# Mutating a nanobody against a Caulobacter NTF2 family protein

The target is a nuclear transport factor 2 (NTF2) family protein from an unclassified Caulobacter, possibly just one domain of it.

Target sequence: MTLCLPEFIHRYFAAEAAGNSAELAATFAPDGAVRDEGRDIRGAAAIAAWIDAAKARYGNTTEPLRTFEAGGRIHVIARVTGNFPGSPIELDHRFTQSRLGITSLEIG

The binder is a 115-residue nanobody, numbered sequentially rather than by an antibody scheme.

Starting sequence: QVQLVESGGGLVQAGGSLRLSCAASGFTISGPTLAWYRQAPGKEREWVAAIITGWGKIKYADSVKGRFTISRDNAKNTVYLQMNSLKPEDTAVYYCYVQDTGHYWGQGTQVTVSA

Predicted complex (target, then binder):
């Protein structure tokens, strides 16, 4: 079953699945950021490095399961499978976007 | 050199509580993923609880949800497992586990829950 996601968010998960960190970073707007453990990660190179580091640590894959809107954000609940204790786990991917791309992503 | 030393195991009656400690040296516990595993006689080692770095997520095996709590004290560089409402099937050797660039295990501490 394929979820209906906004174009940039759909491309985000497709790029993640393909292991294409440059394309993943390209789904973000120029002012877009990933918020990770209290830090903002901005810019295509930094965002690509962020996903590459996660993949290097855990070898993780992500399967979107369901989506809903709440609190001004688009939520995608995804099953994350990887080399970490208790895998797999469901994580909430919380997005905002503009006409230019993803403006924020926080995963938790 | 990374070292993990578990303590706090022992014999307890069903329904009782124990708190396991895992003292770490050679690294700071605030960075890596932290977990507890257990191994009962004749069974394979199984995951019990984790604090997963990168997503700030705490997760428990279904068999211990609501009874066990994993925590850490960064000042003491120590990971804890609070075990409440213990059952005979919780009897096992419990192992502390740390994952960063490598995979590190403690020596284990025995927990025995009598009926």
């Amino acid at each position: 079953m394929t979820l209906c996601l906004p174009e940039f968010i759909h491309r985000y998960f497709a790029a993640e699945a393909a292991g294409n960190s440059a394309e993943l970073a390209a789904t973000f707007a120029p002012d877009g950021a990933v918020r990770d453990e209290g830090r903002d990660i901005r810019g295509a190179a930094a965002i690509a490095a962020w996903i590459d580091a996660a993949k290097a640590r855990y070898g993780n894959t992500t399967e979107p399961l369901r989506t809903f809107e709440a609190g001004g954000r688009i939520h995608v609940i995804a099953r994350v499978t990887g080399n970490f204790p208790g895998s797999p786990i469901e994580l909430d991917h919380r997005f905002t976007q503009s006409r230019l791309g993803i403006t924020s992503l926080e995963i938790g | 050199q990374v070292q993990l030393v578990e303590s706090g195991g022992g014999l307890v009656q069903a329904g009782g509580s124990l708190r396991l400690s895992c003292a770490a040296s050679g690294f700071t516990i605030s960075g890596p993923t932290l977990a507890w595993y257990r191994q009962a006689p004749g069974k394979e080692r199984e995951w019990v609880a984790a604090i997963i770095t990168g997503w700030g997520k705490i997760k428990y095996a279904d068999s211990v949800k609501g009874r066990f709590t994993i925590s850490r004290d960064n000042a003491k560089n120590t990971v804890y497992l609070q075990m409440n409402s213990l059952k005979p099937e919780d009897t096992a050797v419990y192992y502390c586990y740390v994952q960063d660039t490598g995979h590190y295990w403690g020596q284990g501490t025995q927990v025995t829950v009598s009926a």

The target's site includes helical residues (W50, A53, A54, R57, Y58), strand residues (among them V80, I89, L91 and I107) and loops containing E37 and the stretch from N83 to P88.

Every structure and outcome here is computed, and none has been checked by experiment. Each round mutates the reference, meaning the best design so far.

## Round 1: W55S/K57I

What do W55S and K57I do in CDR2?

Result: The variant ranks far lower and cannot be placed reliably on the target. W55 normally touches target Y58, N60, V80, F84, L91 and I107, while K57 meets L91. Serine probably leaves this largely hydrophobic patch unfilled, though either mutation could contribute.

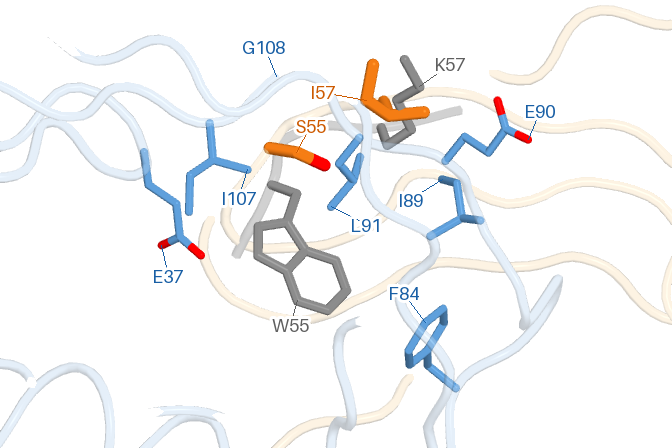
W55S/K57I near target F84, L91 and I107, with old side chains gray, new ones orange and target residues blue. The close-ups each come from a single predicted structure, whose polar contacts are dashed; the text counts only contacts that most of the models share.

## Round 2: Y97F

How does Y97F fare in CDR3?

Result: It is predicted to be harmless, but no improvement. Both rings rest against target P85, so the hydroxyl appears dispensable.

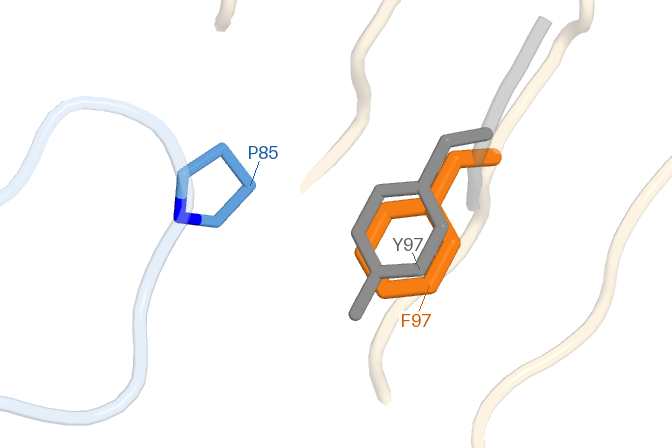
Y97F beside target P85.

## Round 3: T33F/W55M

What about T33F in CDR1 with W55M in CDR2?

Result: Predicted binding is far worse, with no dependable pose. Phenylalanine cannot make T33's side-chain hydrogen bond to target Y58, and methionine lacks tryptophan's broad face. Either loss could matter.

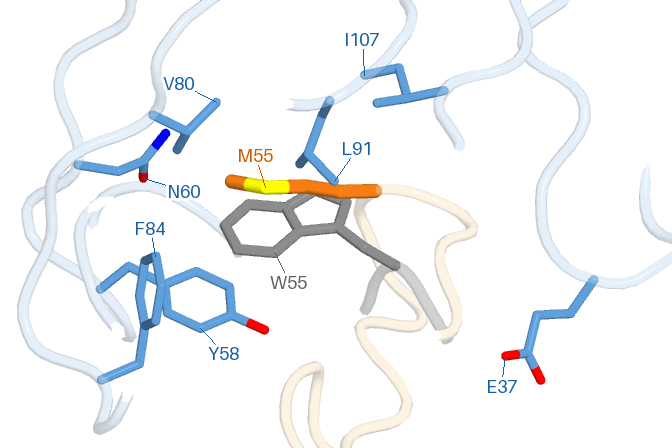
W55M among target Y58, V80, F84 and L91.

## Round 4: G31Q

Does G31Q change things in CDR1?

Result: The ranking holds about level. A glancing contact with target R57 becomes a backbone hydrogen bond, to no evident benefit.

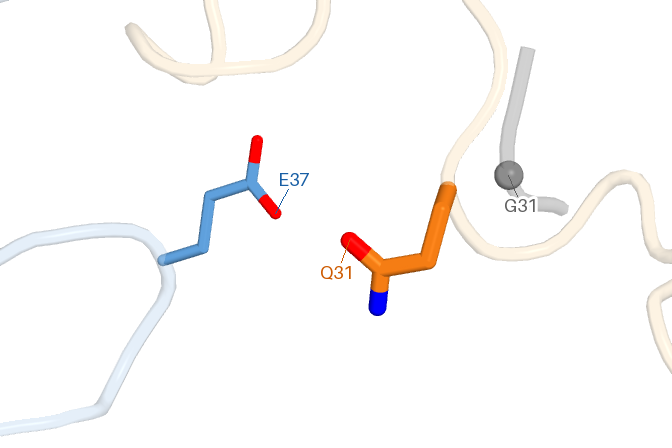
G31Q with target E37.

## Round 5: G54E

How does CDR2 take G54E?

Result: It ranks about the same. Glycine's backbone hydrogen bond to target E37 gives way to a salt bridge with R57. The glutamate also nears the target's negative D36, which may cancel the gain.

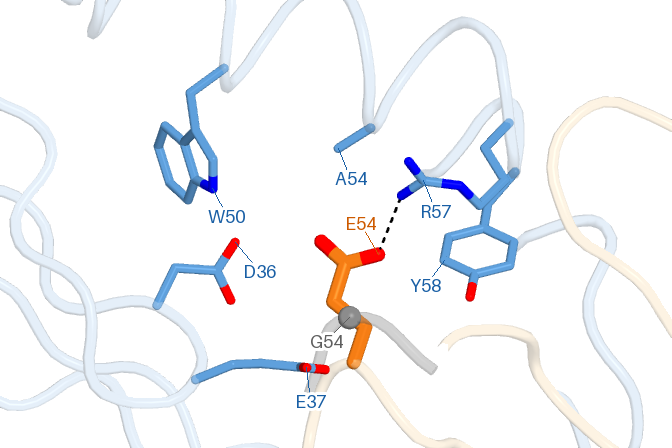
G54E near target D36, E37 and R57.

## Round 6: K59G

What follows from K59G in CDR2?

Result: The mutation is predicted to be harmless. Hydrogen bonds to the target backbone at G86 and P88 disappear, along with contact with I89. They apparently contribute little overall, and the starting design remains the reference.

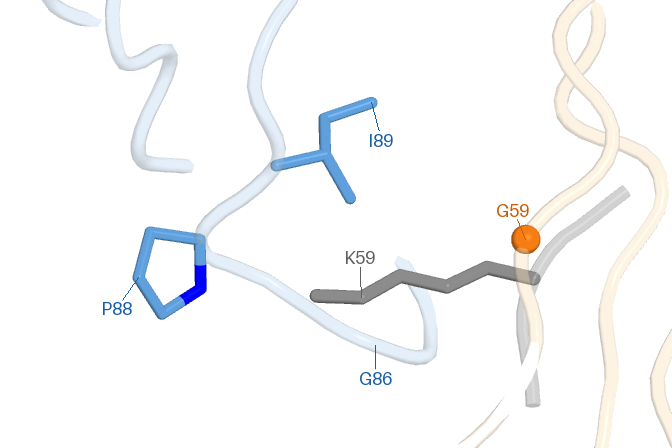
K59G with target G86, P88 and I89.

## Round 7: G54F

What does G54F do in CDR2?

Result: It ranks higher and becomes the reference. The backbone bond to target E37 goes, but the new ring lies against W50, A54 and Y58 on the helix. Covering this nonpolar surface seems worth more than glutamate's salt bridge was.

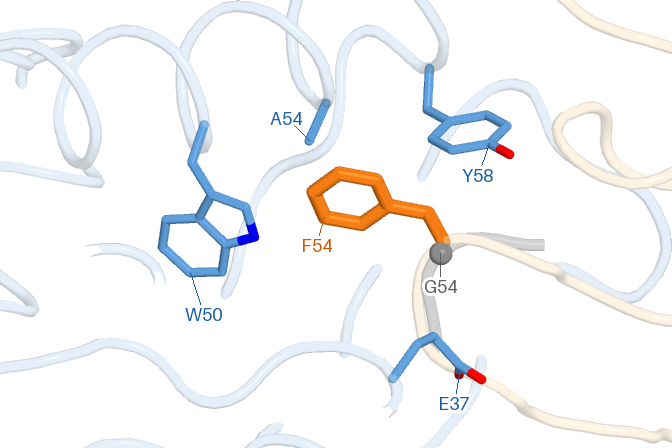
G54F with target W50, A54 and Y58.

## Round 8: Q99E

How does Q99E fare in CDR3?

Result: It is predicted to bind worse. Glutamine touches target Y58 and hydrogen-bonds to the N83 backbone, whereas glutamate has only a backbone bond with R57. Its side chain cannot donate a hydrogen bond, which may explain the loss.

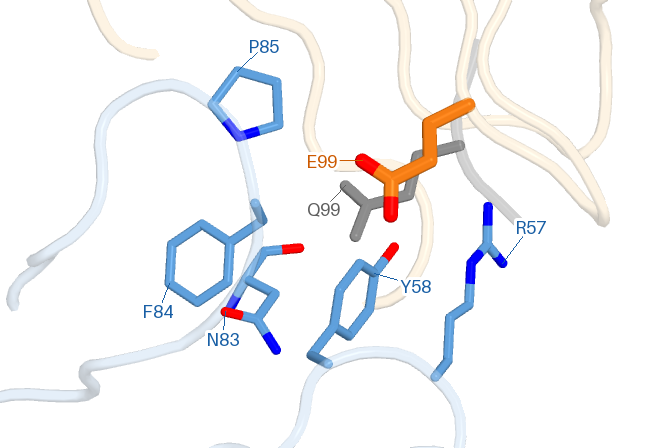
Q99E near target R57, Y58 and N83.

## Round 9: G31P/T53V

What happens with G31P in CDR1 and T53V in CDR2?

Result: The pair ranks lower. P31 gains a backbone bond with target R57, and position 53 still only grazes E37. Binder I52 loses target I89, but the contacts offer no clear explanation.

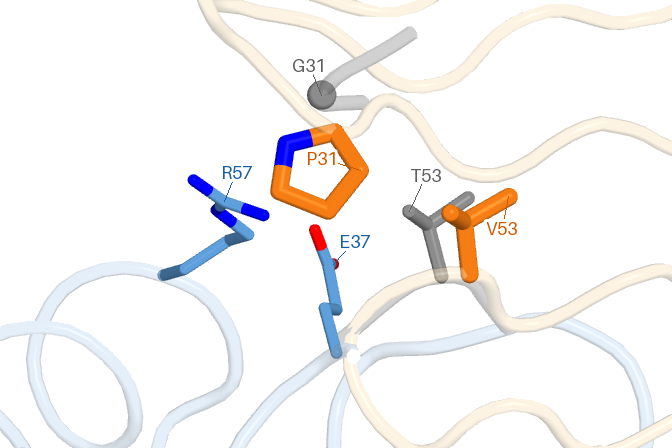
G31P/T53V with target E37 and R57.

## Round 10: T33P/D100N

And T33P in CDR1 with D100N in CDR3?

Result: The combination is predicted to be harmful. Proline touches target Y58 and P85 but gives up the hydrogen bond to Y58, a possible cause. Position 100 stays marginal to target R57, while binder W47 and W55 lose P85 and Y58, respectively.

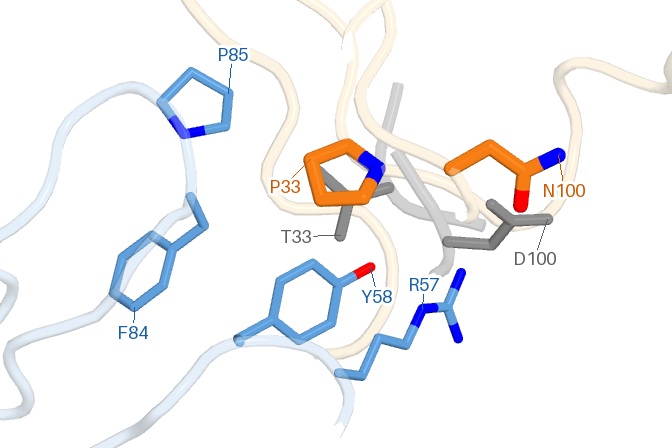
T33P/D100N near target R57, Y58 and P85.

## Round 11: S30R/T33D/T53D

What do S30R and T33D in CDR1 do alongside T53D in CDR2?

Result: The design ranks far higher, and all three mutations enter the reference. Both aspartates form salt bridges with target R57, and D33 keeps the hydrogen bond to Y58. R30 makes no lasting contact. Pairing with the arginine plausibly outweighs D53's closeness to the target's negative E37, though this round cannot apportion credit.

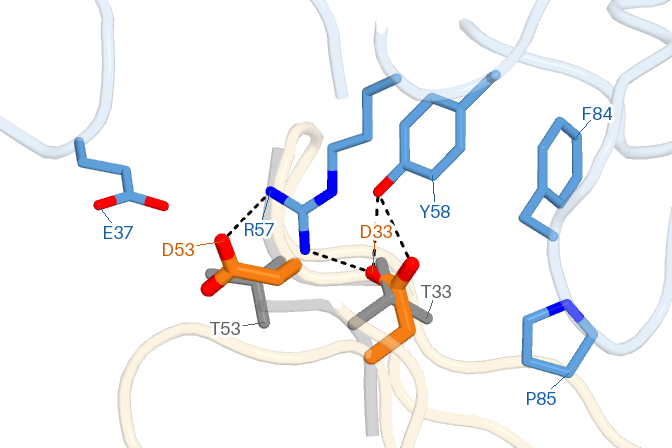
T33D/T53D with target E37, R57 and Y58.

## Round 12: Y97G

How does CDR3 respond to Y97G?

Result: Predicted binding is worse. Glycine loses the contact with target P85. Since phenylalanine was tolerated, the ring seems to be what counts.

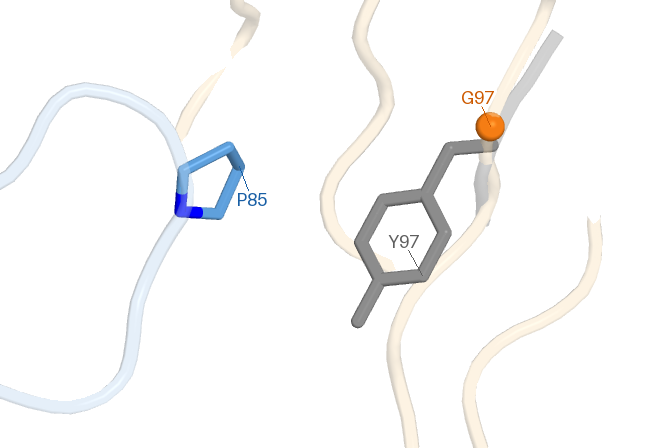
Y97G beside target P85.

## Round 13: D33L/F54I/Q99M

What about D33L, F54I and Q99M, one in each CDR?

Result: This variant ranks far lower. L33 reaches target F84, but both salt bridges to R57 vanish. I54 retains only Y58 on the target helix, and M99 trades the N83 hydrogen bond for contact with R57 and Y58. The blame may be shared.

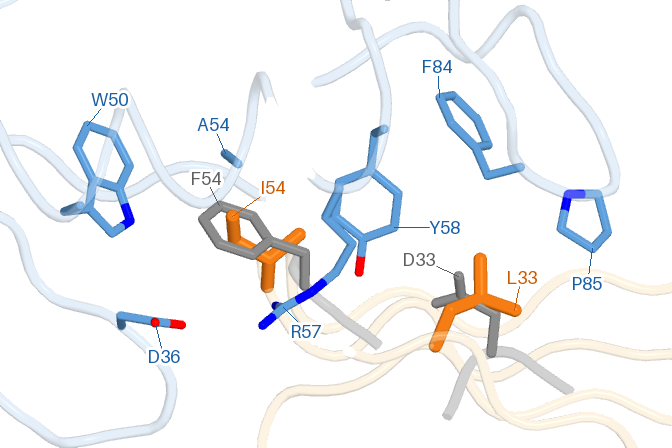
D33L/F54I near target W50, R57, Y58 and F84.

## Round 14: D33I

What does D33I do alone in CDR1?

Result: It is predicted to bind far worse. Isoleucine touches target Y58, F84 and P85 but forfeits the R57 salt bridge and Y58 hydrogen bond. Binder D53 loses its bridge too, suggesting that D33 supports a wider polar network that hydrophobic contact cannot replace.

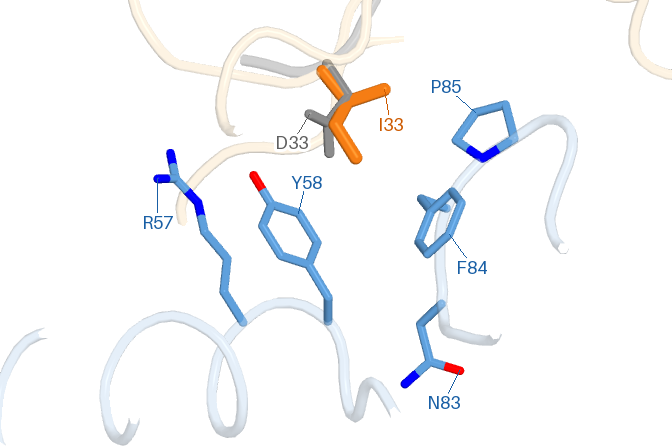
D33I among target R57, Y58, F84 and P85.

## Round 15: A50I/F54S/Y97F

How do A50I and F54S in CDR2 combine with Y97F in CDR3?

Result: Together they rank far lower. S54 hydrogen-bonds to target Y58 but leaves W50, A53 and A54 uncovered, the likeliest cost. I50 and F97 still meet target P85, although binder W47 no longer does, so crowding by isoleucine may contribute.

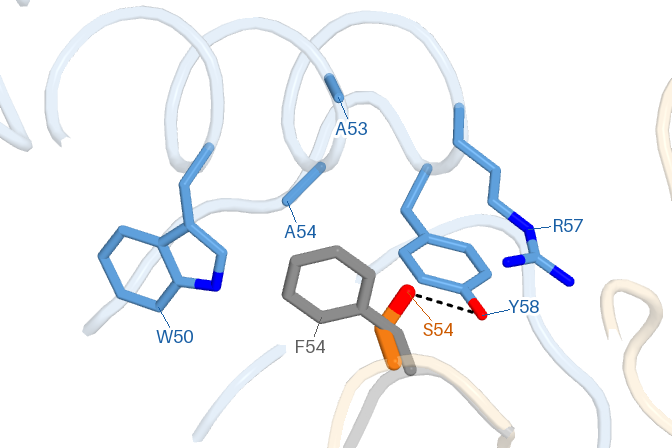
F54S with target W50, A53, A54 and Y58.

## Round 16: G31F/A35R

What comes of G31F and A35R in CDR1?

Result: The pair is predicted to be very harmful, and no credible pose emerges. G31 had a backbone bond to target R57, and A35 sat against P85. A long, charged arginine may not fit beside that proline, but neither mutation is tested alone.

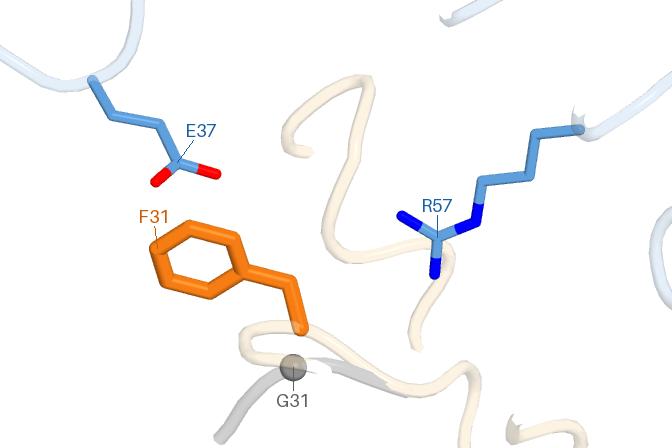
G31F with target E37 and R57, the variant laid onto the earlier design's pose.

## Round 17: D33Y/Y97P

How do D33Y in CDR1 and Y97P in CDR3 fare?

Result: The ranking falls steeply. Y33 touches target F84 and P85 without aspartate's bonds to R57 and Y58, and P97 loses P85. Both losses echo earlier single mutations, so both probably matter.

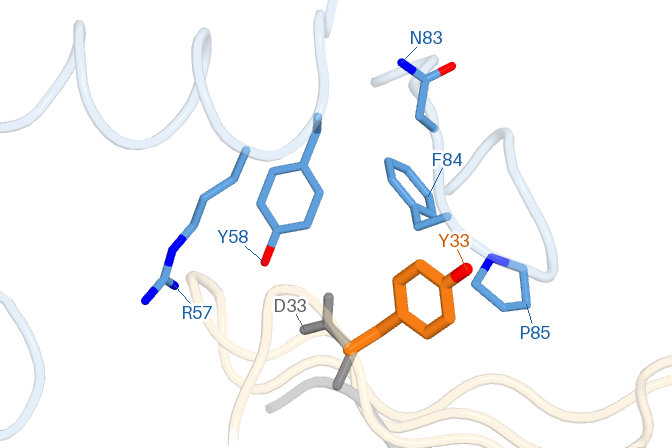
D33Y near target R57, Y58, F84 and P85.

## Round 18: P32K/G56N

What is the effect of P32K in CDR1 with G56N in CDR2?

Result: The design is predicted to bind better and becomes the reference. Position 32 still only brushes target R57. N56 reaches target E37, where glycine had no stable contact, and binder K57 adds target G108. These contacts may explain the gain, but neither mutation is isolated.

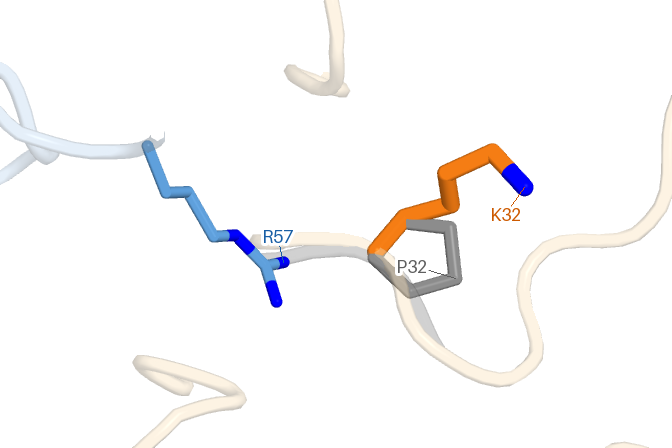
P32K beside target R57.

## Round 19: K57P

What does K57P do in CDR2?

Result: It ranks lower. Proline keeps target L91 but loses G108, and binder K59 shifts its hydrogen bonding from the target's G86 and P88 to E90. Since K59's bonds looked dispensable earlier, the shorter reach or a constrained backbone seems the likelier cause.

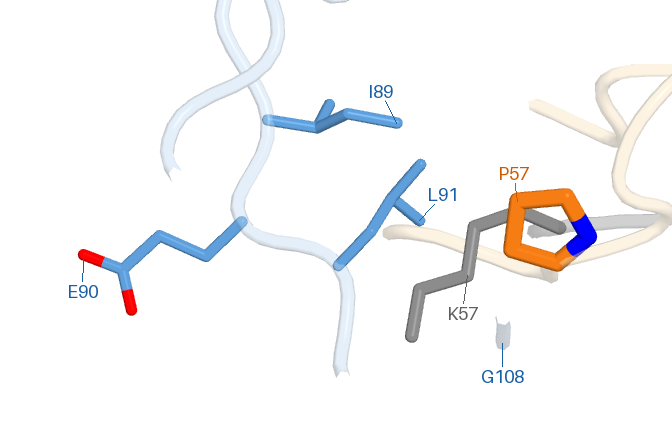
K57P with target E90, L91 and G108.

## The final design

The best design comes from round 18 and carries S30R/P32K/T33D/T53D/G54F/G56N. It ranks far higher than the start, with a confidently predicted interface.

Final sequence: QVQLVESGGGLVQAGGSLRLSCAASGFTIRGKDLAWYRQAPGKEREWVAAIIDFWNKIKYADSVKGRFTISRDNAKNTVYLQMNSLKPEDTAVYYCYVQDTGHYWGQGTQVTVSA

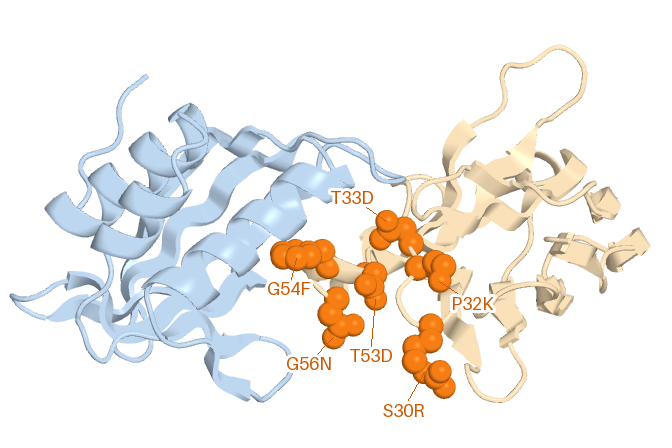
The final complex, with the target pale blue, the binder pale orange and side chains that differ from the start as orange spheres.

## What this target wants

The predictions favor acidic side chains at binder positions 33 and 53, paired with target R57. The evidence is strongest for D33, which also hydrogen-bonds to target Y58.

They also favor aromatic cover: F54 on the target helix, W55 in the patch around target F84 and L91, and tyrosine or phenylalanine at 97 against target P85. W55 was only replaced alongside other mutations, so its case is less direct.

Around this core, the models support keeping Q99 for the target's N83 backbone, K57 near target L91 and G108, and the K32/N56 pair. Small alanines at 35 and 50 look the safer choice beside target P85, while position 59 tolerates glycine.

The changes to avoid, by these predictions, are hydrophobic replacements for D33, giving up the rings at 54, 55 or 97, glutamate at 99 and proline at 57.